Side-chain replacements in a minibinder against a thioredoxin-dependent peroxiredoxin

The target was a thioredoxin-dependent peroxiredoxin from Bacteria candidate phyla.

Target sequence: MTDTTPKPVFQVGDKAPTFDLPNQKGQIISSKQLLESGQKILLVFYPSDMTPGCTIQLCGIRDIYQEYRELNVTVLGINHGDQKSHQKFIDMHKYQFDILVDTDKIISREFGQIGSFFGNPTVKRGVILIDTNGKIIYIKQGQQDNQEVIKFVKGLPKD

Starting binder sequence: GLSEEELEKLVKEVVKEAEEEKEDPDMEFTEENFEVLMKFMRKAYEAYKNGRLDDAINAKKQKIREANPDGSEPFLRMAKRIKELLEEALQ

Folding the sequences together gives this model.
């Protein structure tokens, strides 16, 4: 039992928390730097590496990753797994995107993505899209529909 | 009494039954989640030996409800099932 603090509730239009987290190789990924460089960020929260549900979710992104790249969307997986677990997951399925190490689920909690398994905190399955201005523009709990996300991004005002 | 291996078999039965119900597609029985269940099974077994099984089960049910009021039912059933299997195995 690590945290009983009420979880934040986010809505489209809210300012996203910023983060500096290591990826699977220990390189620090800064949300602020990505957004300033013109990249939107699709955060993909999921409970655990190597499970069938998480594999389906991330392989779905892998299979269409070029479309996200062309839309200037950086995809970042995120959960509390360590560098070795994330690197193994990426290597096994050849993901083209990083997975962030969120030890103790701190950033997952800041984004309101903490659920429960048998009374223990877990990282929820869901996606949050952050625009270059730092605002949340799309939220979906559960398995994302990549074509819905891509259509949404394509429908945004240019600039 | 029950050995660690026998407790593990009971947890595996709880997991199998929960997977067959498939009410929550995001409920995954990872190694981490299996260990969560094993830790509680061990606690429940000790509570049974001290005449406190109902107290342990009710306390866990309370924590389950507090953690996720809207999605607690599958986990409440798991807690109930753990109680039933321990009582069956030890009676």
């Amino acid at each position: 039992m690590t945290d009983t603090t009420p979880k934040p509730v986010f809505q489209v239009g809210d300012k996203a928390p910023t983060f500096d987290l290591p990826n699977q190789k220990g390189q620090i990924i800064s949300s602020k730097q990505l957004l300033e460089s013109g990249q939107k960020i699709l955060l993909v929260f999921y409970p655990s590496d190597m499970t069938p549900g998480c594999t389906i979710q991330l392989c779905g992104i892998r299979d269409i990753y070029q479309e996200y790249r062309e839309l200037n969307v950086t995809v970042l997986g995120i959960n509390h797994g360590d560098q070795k677990s994330h690197q193994k997951f990426i290597d096994m399925h050849k993901y083209q995107f990083d997975i962030l190490v969120d030890t103790d689920k701190i950033i997952s909690r800041e984004f309101g993505q903490i659920g429960s398994f048998f009374g223990n905190p877990t990282v929820k399955r869901g996606v949050i899209l952050i625009d270059t201005n730092g605002k949340i523009i799309y939220i979906k709990q559960g398995q994302q529909d990549n074509q819905e996300v891509i259509k949404f991004v394509k429908g945004l005002p240019k600039d | 009494g029950l050995s660690e291996e026998e407790l593990e078999k009971l947890v595996k039965e709880v997991v199998k039954e929960a997977e067959e119900e498939k009410e929550d597609p995001d409920m995954e029985f990872t190694e981490e989640n299996f260990e969560v269940l094993m830790k509680f099974m061990r606690k429940a077994y000790e509570a049974y030996k001290n005449g406190r099984l109902d107290d342990a089960i009710n306390a866990k049910k309370q924590k389950i409800r507090e953690a996720n009021p809207d999605g607690s039912e599958p986990f409440l059933r798991m807690a109930k099932r753990i109680k039933e299997l321990l009582e069956e195995a030890l009676q």

All structures and effects on binding described here were computed by a prediction model, and none was measured in a laboratory.

The first trial made the replacement Asn33→His in the binder's second helix, where the asparagine had rested against target Phe117. Predicted binding was stronger than for the starting design, and this variant became the parent, the design on which further replacements were built. His33 kept the Phe117 contact, and binder Met78 now reached the same ring. The flat imidazole may have helped enclose Phe117 better than the smaller amide did.

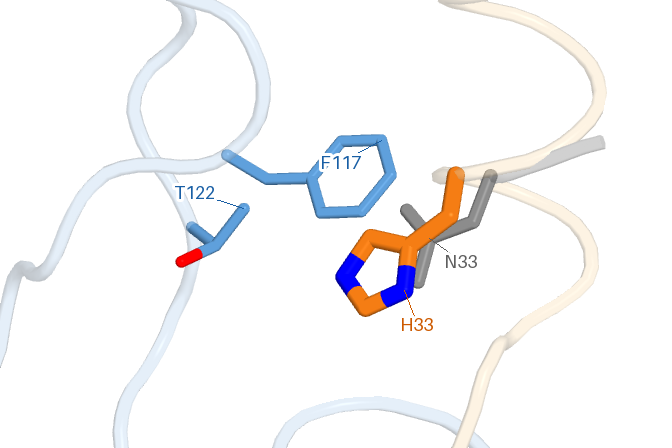
Asn33→His beside target Phe117 and Thr122, with the old side chain in gray, the new one in orange and target residues in blue. The close-ups each come from a single predicted structure, whose polar contacts are dashed; the text follows the consensus of the predictions, so the two can differ.

The second trial combined Asp70→Glu/Phe75→Asp. Asp70 lay in a loop without a lasting target contact, while Phe75, in the fourth helix, lay against target Phe117 and Phe118. The pair was predicted to boost binding and was carried forward. Asp75 gave up Phe117 but still touched Phe118 and formed a hydrogen bond to its backbone, and binder Ile82 also came against Phe118. Since Glu70 found no steady partner, the new backbone bond was the likelier source of the gain, although the replacements were not tested separately.

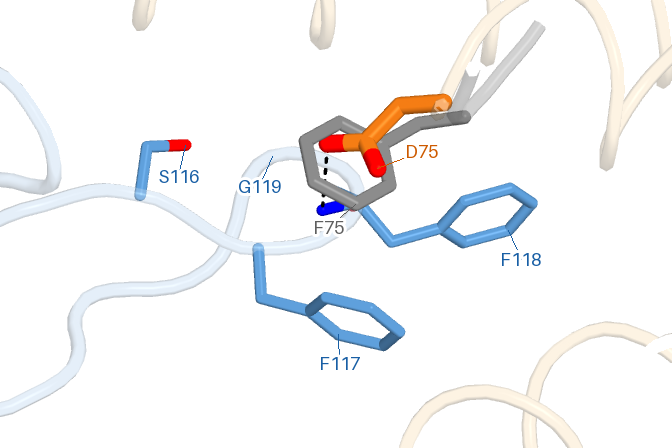
Phe75→Asp with target Ser116, Phe117, Phe118 and Gly119.

Next came Thr30→His, at a binder loop position that touched target Ser48. This variant scored below the parent and was dropped. The histidine reached both Ser48 and Thr51 of the target, while nearby binder Glu32 exchanged its salt bridge with target Lys105 for a hydrogen bond to target His80. A bulkier residue may have shifted the loop unfavorably, despite touching more of the target.

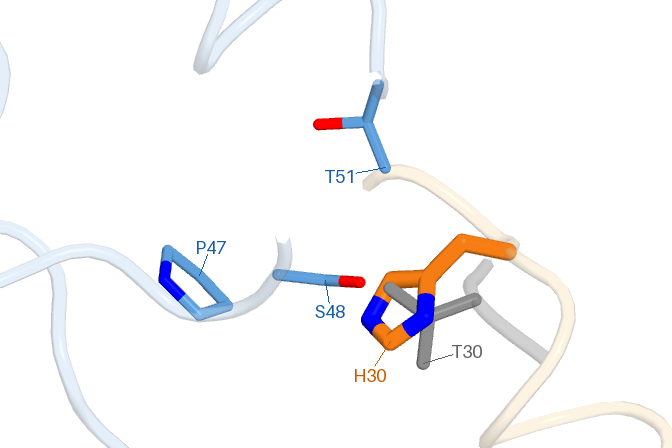
Thr30→His with target Pro47, Ser48 and Thr51.

Phe29→Trp/Ile64→Arg changed a loop residue that lay on target Phe117 and a third-helix residue that lay on target Phe118. The design was predicted to bind far more weakly than the parent. Both new side chains kept those partners, and binder Glu28 gained a hydrogen bond to the backbone of target Cys54. However, binder Lys60 and Ile82 no longer packed against Phe118, and binder Ala67 parted from target Gly119. A long, charged arginine plausibly disrupted the hydrophobic pocket around Phe118, though the larger tryptophan may have shared the blame.

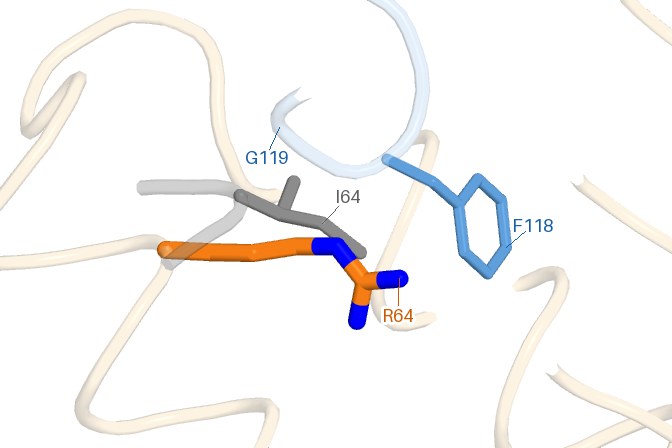
Ile64→Arg with target Phe118 and Gly119.

The fifth trial was Lys60→Arg, in the third helix, where the lysine lay along target Phe118 and donated a hydrogen bond to its backbone. Predicted binding was essentially unchanged, so the parent kept lysine. Arginine reproduced both interactions and added a hydrogen bond to target Asn120. Either long, basic side chain seemed to serve, and the extra bond may only have repaid the cost of displacing water.

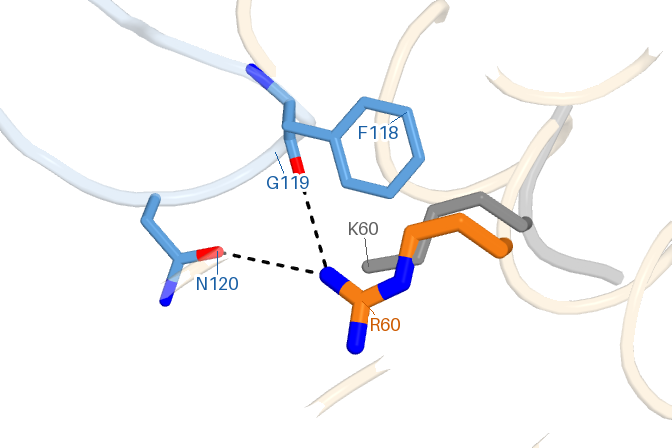
Lys60→Arg with target Phe118, Gly119 and Asn120.

In Thr30→Tyr/His33→Asp, the outgoing threonine had touched target Ser48 and the histidine target Phe117. By the model, the variant was less likely to bind than the parent. Tyr30 spread across target Pro47, Ser48 and Thr51 and hydrogen-bonded to target Arg125. Asp33 stayed against Phe117, but binder Met27 lost contact with that ring. As with histidine at position 30, added bulk may have displaced the loop, and a carboxylate at position 33 was probably a poor neighbor for an aromatic face. The trial could not separate these effects.

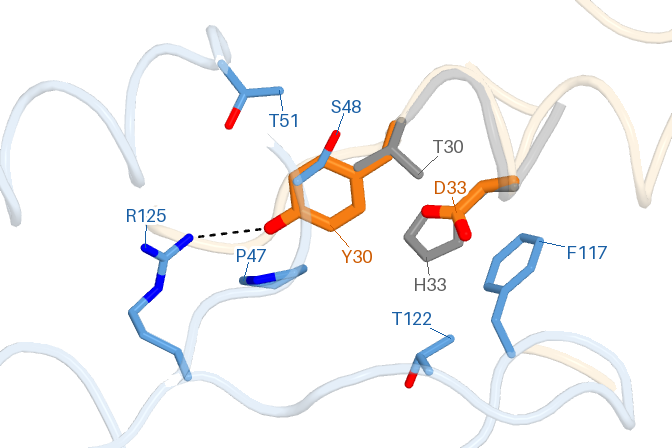
Thr30→Tyr/His33→Asp with target Pro47, Ser48, Thr51, Phe117 and Arg125.

Asp75→Trp replaced the binder aspartate that touched target Phe118 and bonded to its backbone. The replacement was predicted to diminish binding, and aspartate stayed. Tryptophan covered target Phe117 and Phe118 and made a hydrogen bond to the backbone of target Ser116 instead. Binder Glu32 again traded target Lys105 for His80. Together with the second trial, this suggested that a small polar group bonded to the Phe118 backbone suited position 75 better than an aromatic ring.

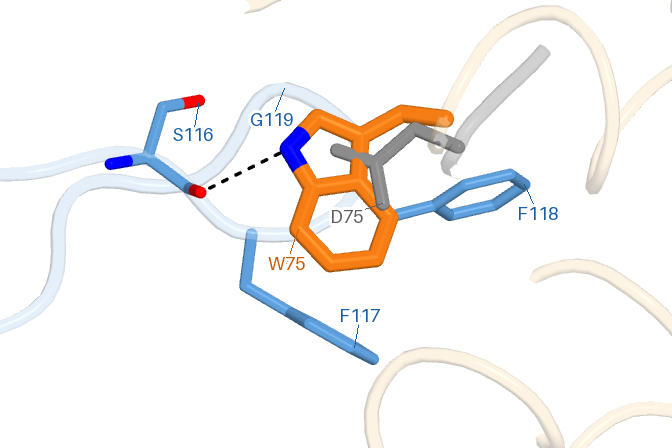
Asp75→Trp with target Ser116, Phe117, Phe118 and Gly119.

The eighth trial paired Glu32→Arg/Lys63→Arg. In the parent, Glu32 of the second helix formed a salt bridge with target Lys105, and Lys63 of the third helix leaned on target Gly119. Predicted binding was much weaker, and neither replacement was kept. Arg32 placed a positive charge close to Lys105, while Arg63 only grazed Gly119. Turning an attraction into a repulsion was the most likely cause, although the change at position 63 could have contributed.

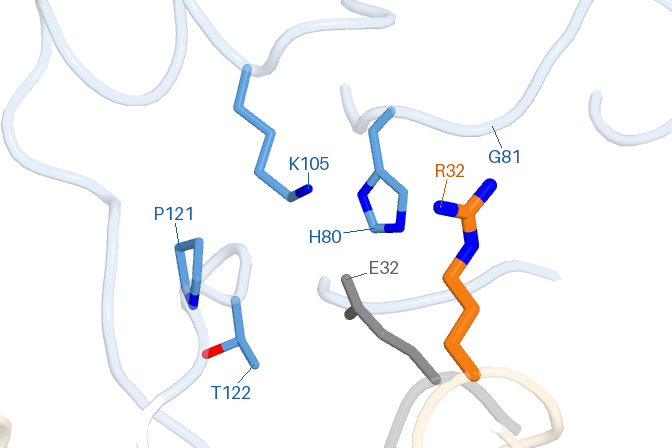
Glu32→Arg with target His80, Lys105, Pro121 and Thr122.

Glu32→Ala/Val36→Leu altered the same partner of target Lys105, along with a valine one helical turn away that touched target Phe117, Phe118 and Asn120. The result scored far below the parent. Ala32 made no persistent contact, and Leu36 retained only Asn120. Alanine could offer neither a salt bridge nor a side-chain hydrogen bond, and leucine, though larger than valine, apparently had the wrong shape to reach the two rings. Either loss could have driven the decline.

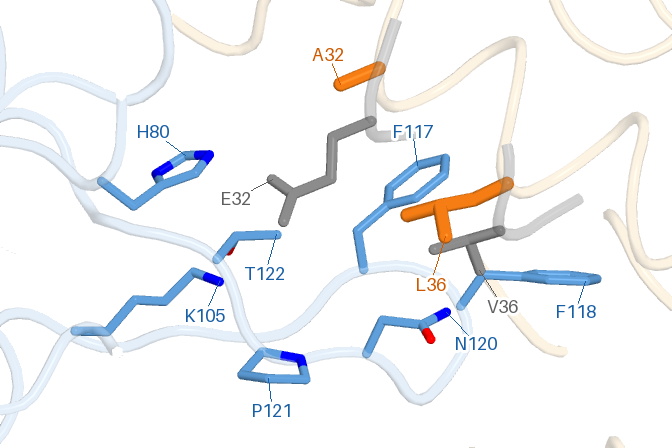
Glu32→Ala/Val36→Leu with target His80, Lys105, Phe117, Phe118 and Asn120.

Asp26→Ser/Leu37→Tyr involved a loop aspartate that by now only brushed target Arg125, and a second-helix leucine set against target Phe117 and Phe118. The variant scored about level with the parent and was not adopted. Ser26 remained marginal, and Tyr37 touched both rings, suggesting some tolerance at each position. Binder Thr30 lost target Ser48, and binder Met78 lost Phe117. Binder Glu32 left target Lys105 to lie against and hydrogen-bond with target His80, so the salt bridge appeared dispensable in at least this setting.

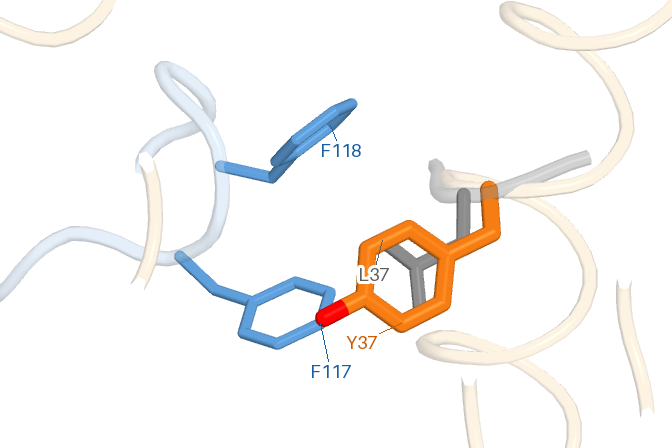
Leu37→Tyr with target Phe117 and Phe118.

The eleventh trial made the single replacement Glu28→Lys. This binder loop glutamate hydrogen-bonded to target Thr51 and the backbone of Gly53, rested on Pro52 and formed a salt bridge with Arg125. The model made the variant far less likely to bind than the parent. Lys28 held none of those contacts, and binder Met27, Thr30 and Glu32 lost their links to target Phe117, Ser48 and Lys105, respectively. A site offering a hydroxyl, a backbone amide and an arginine suits a carboxylate, and the glutamate probably anchored the surrounding loop there.

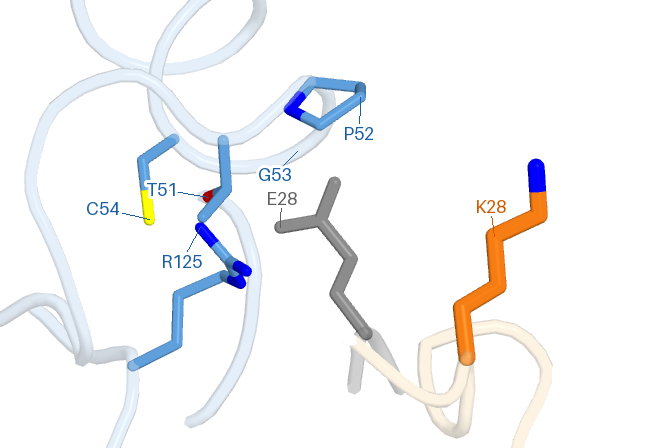
Glu28→Lys with target Thr51, Pro52, Gly53, Cys54 and Arg125.

Val36→Tyr/Ala79→Gly changed the valine that touched target Phe117, Phe118 and Asn120, and a fourth-helix alanine that touched Phe118. This design was predicted to bind more tightly and became the parent. Tyr36 let go of Phe118, kept Phe117 and Asn120, and added a hydrogen bond to the backbone of target Pro121. Binder Glu32 now engaged target His80 while retaining Lys105. Gly79 scarcely reached Phe118, so the tyrosine, with a ring for packing and a hydroxyl at its tip, was the more plausible contributor, though glycine may have made useful room.

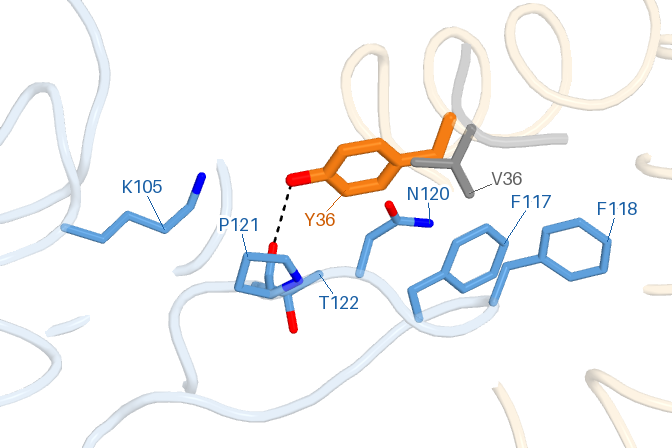
Val36→Tyr with target Phe117, Phe118, Asn120 and Pro121.

Tyr36→Thr/Asp75→Phe then replaced the residues bonded to the backbones of target Pro121 and Phe118, respectively. Predicted binding was weaker than for the new parent, which was retained. Thr36 touched target Phe117, Phe118 and Asn120, as the similarly shaped valine had, and Phe75 lay on both rings again. Both backbone hydrogen bonds were gone, as was the bond from binder Glu32 to target His80. Packing apparently did not make up for these polar links, though the share of each replacement remained unknown.

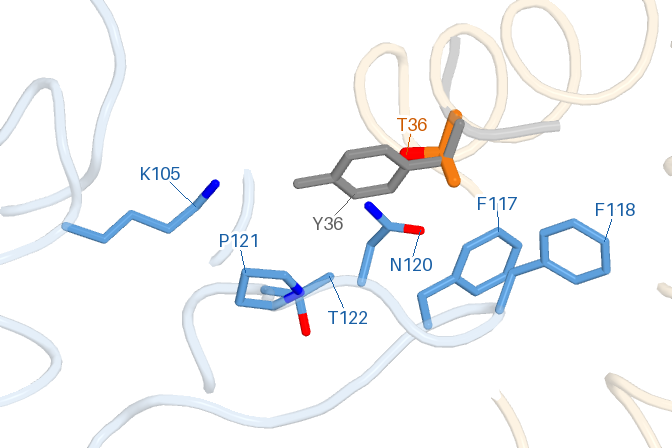
Tyr36→Thr with target Phe117, Phe118, Asn120 and Pro121.

Glu28→Asn/Asn68→Tyr changed two binder loop residues: the glutamate held by target Thr51, Pro52, Gly53 and Arg125, and an asparagine in faint contact with target Ser116. The pair was predicted to diminish binding sharply and was discarded. The model could not place this binder reliably, so no new contacts could be read. Asparagine is shorter than glutamate and uncharged, and loss of the anchor would agree with the lysine result, but an effect of Tyr68 could not be excluded.

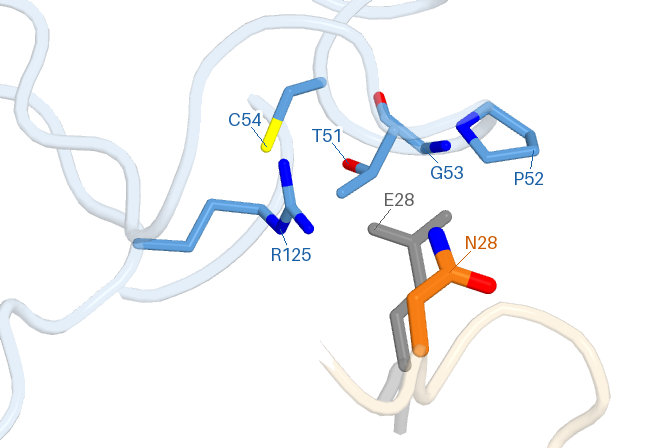
Glu28→Asn, with the variant laid onto the parent's pose, beside target Thr51, Pro52, Gly53, Cys54 and Arg125.

Tyr36→Gln replaced only the tyrosine that lay on target Phe117 and Asn120 and bonded to the Pro121 backbone. It scored far below the parent. Glutamine kept just the Asn120 contact, and this single change showed that the parent depended on its tyrosine in the model. Leucine and glutamine at position 36 both lost Phe117 in variants that fell steeply, whereas threonine kept it in one that fell less, which suggested that the ring contact mattered alongside the hydrogen bond.

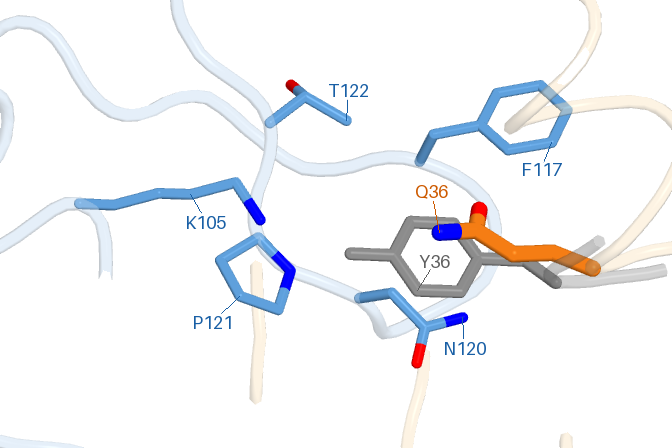
Tyr36→Gln with target Phe117, Asn120 and Pro121.

The best design overall came from the twelfth trial and carried Asn33→His/Val36→Tyr/Asp70→Glu/Phe75→Asp/Ala79→Gly. Its predicted binding was far stronger than that of the starting design, and its interface was modelled with confidence.

Final binder sequence: GLSEEELEKLVKEVVKEAEEEKEDPDMEFTEEHFEYLMKFMRKAYEAYKNGRLDDAINAKKQKIREANPEGSEPDLRMGKRIKELLEEALQ

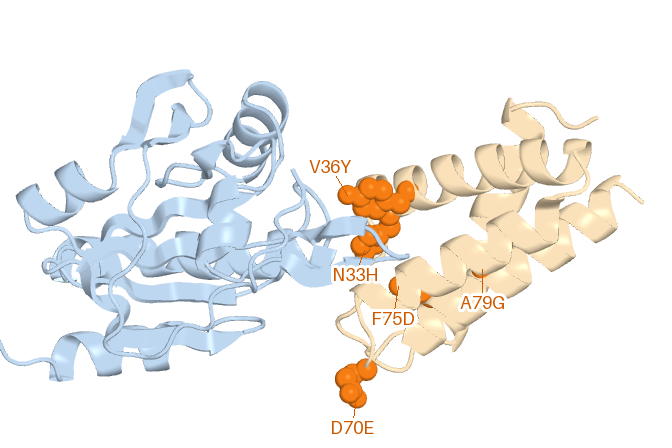
The whole final complex, with the target in pale blue, the binder in pale orange and the side chains that differ from the start as orange spheres.

The predictions favored a binder that enclosed target Phe117 and Phe118 in a largely nonpolar pocket. Binder Met27, Phe29, His33 and Tyr36 surrounded Phe117, binder Phe40, Lys60, Ile64 and Ile82 surrounded Phe118, and Leu37 and Met78 touched both. Around this pocket, the model preferred side chains that bonded to the target backbone: tyrosine at position 36 and aspartate at 75, with lysine or arginine serving equally at 60. It also favored two binder glutamates, Glu28 in the site formed by target Thr51, Gly53 and Arg125, and Glu32 within reach of target His80 and Lys105.

The predictions argued against reversing or removing either glutamate's charge, against bulky rings at binder positions 30 and 75, and against residues at 36 that lost touch with target Phe117. Arginine at 64 and aspartate at 33 were also suspect, although each was tried only in a pair. Added contacts were often no help to predicted binding when they came at the expense of the pocket or the acidic anchors.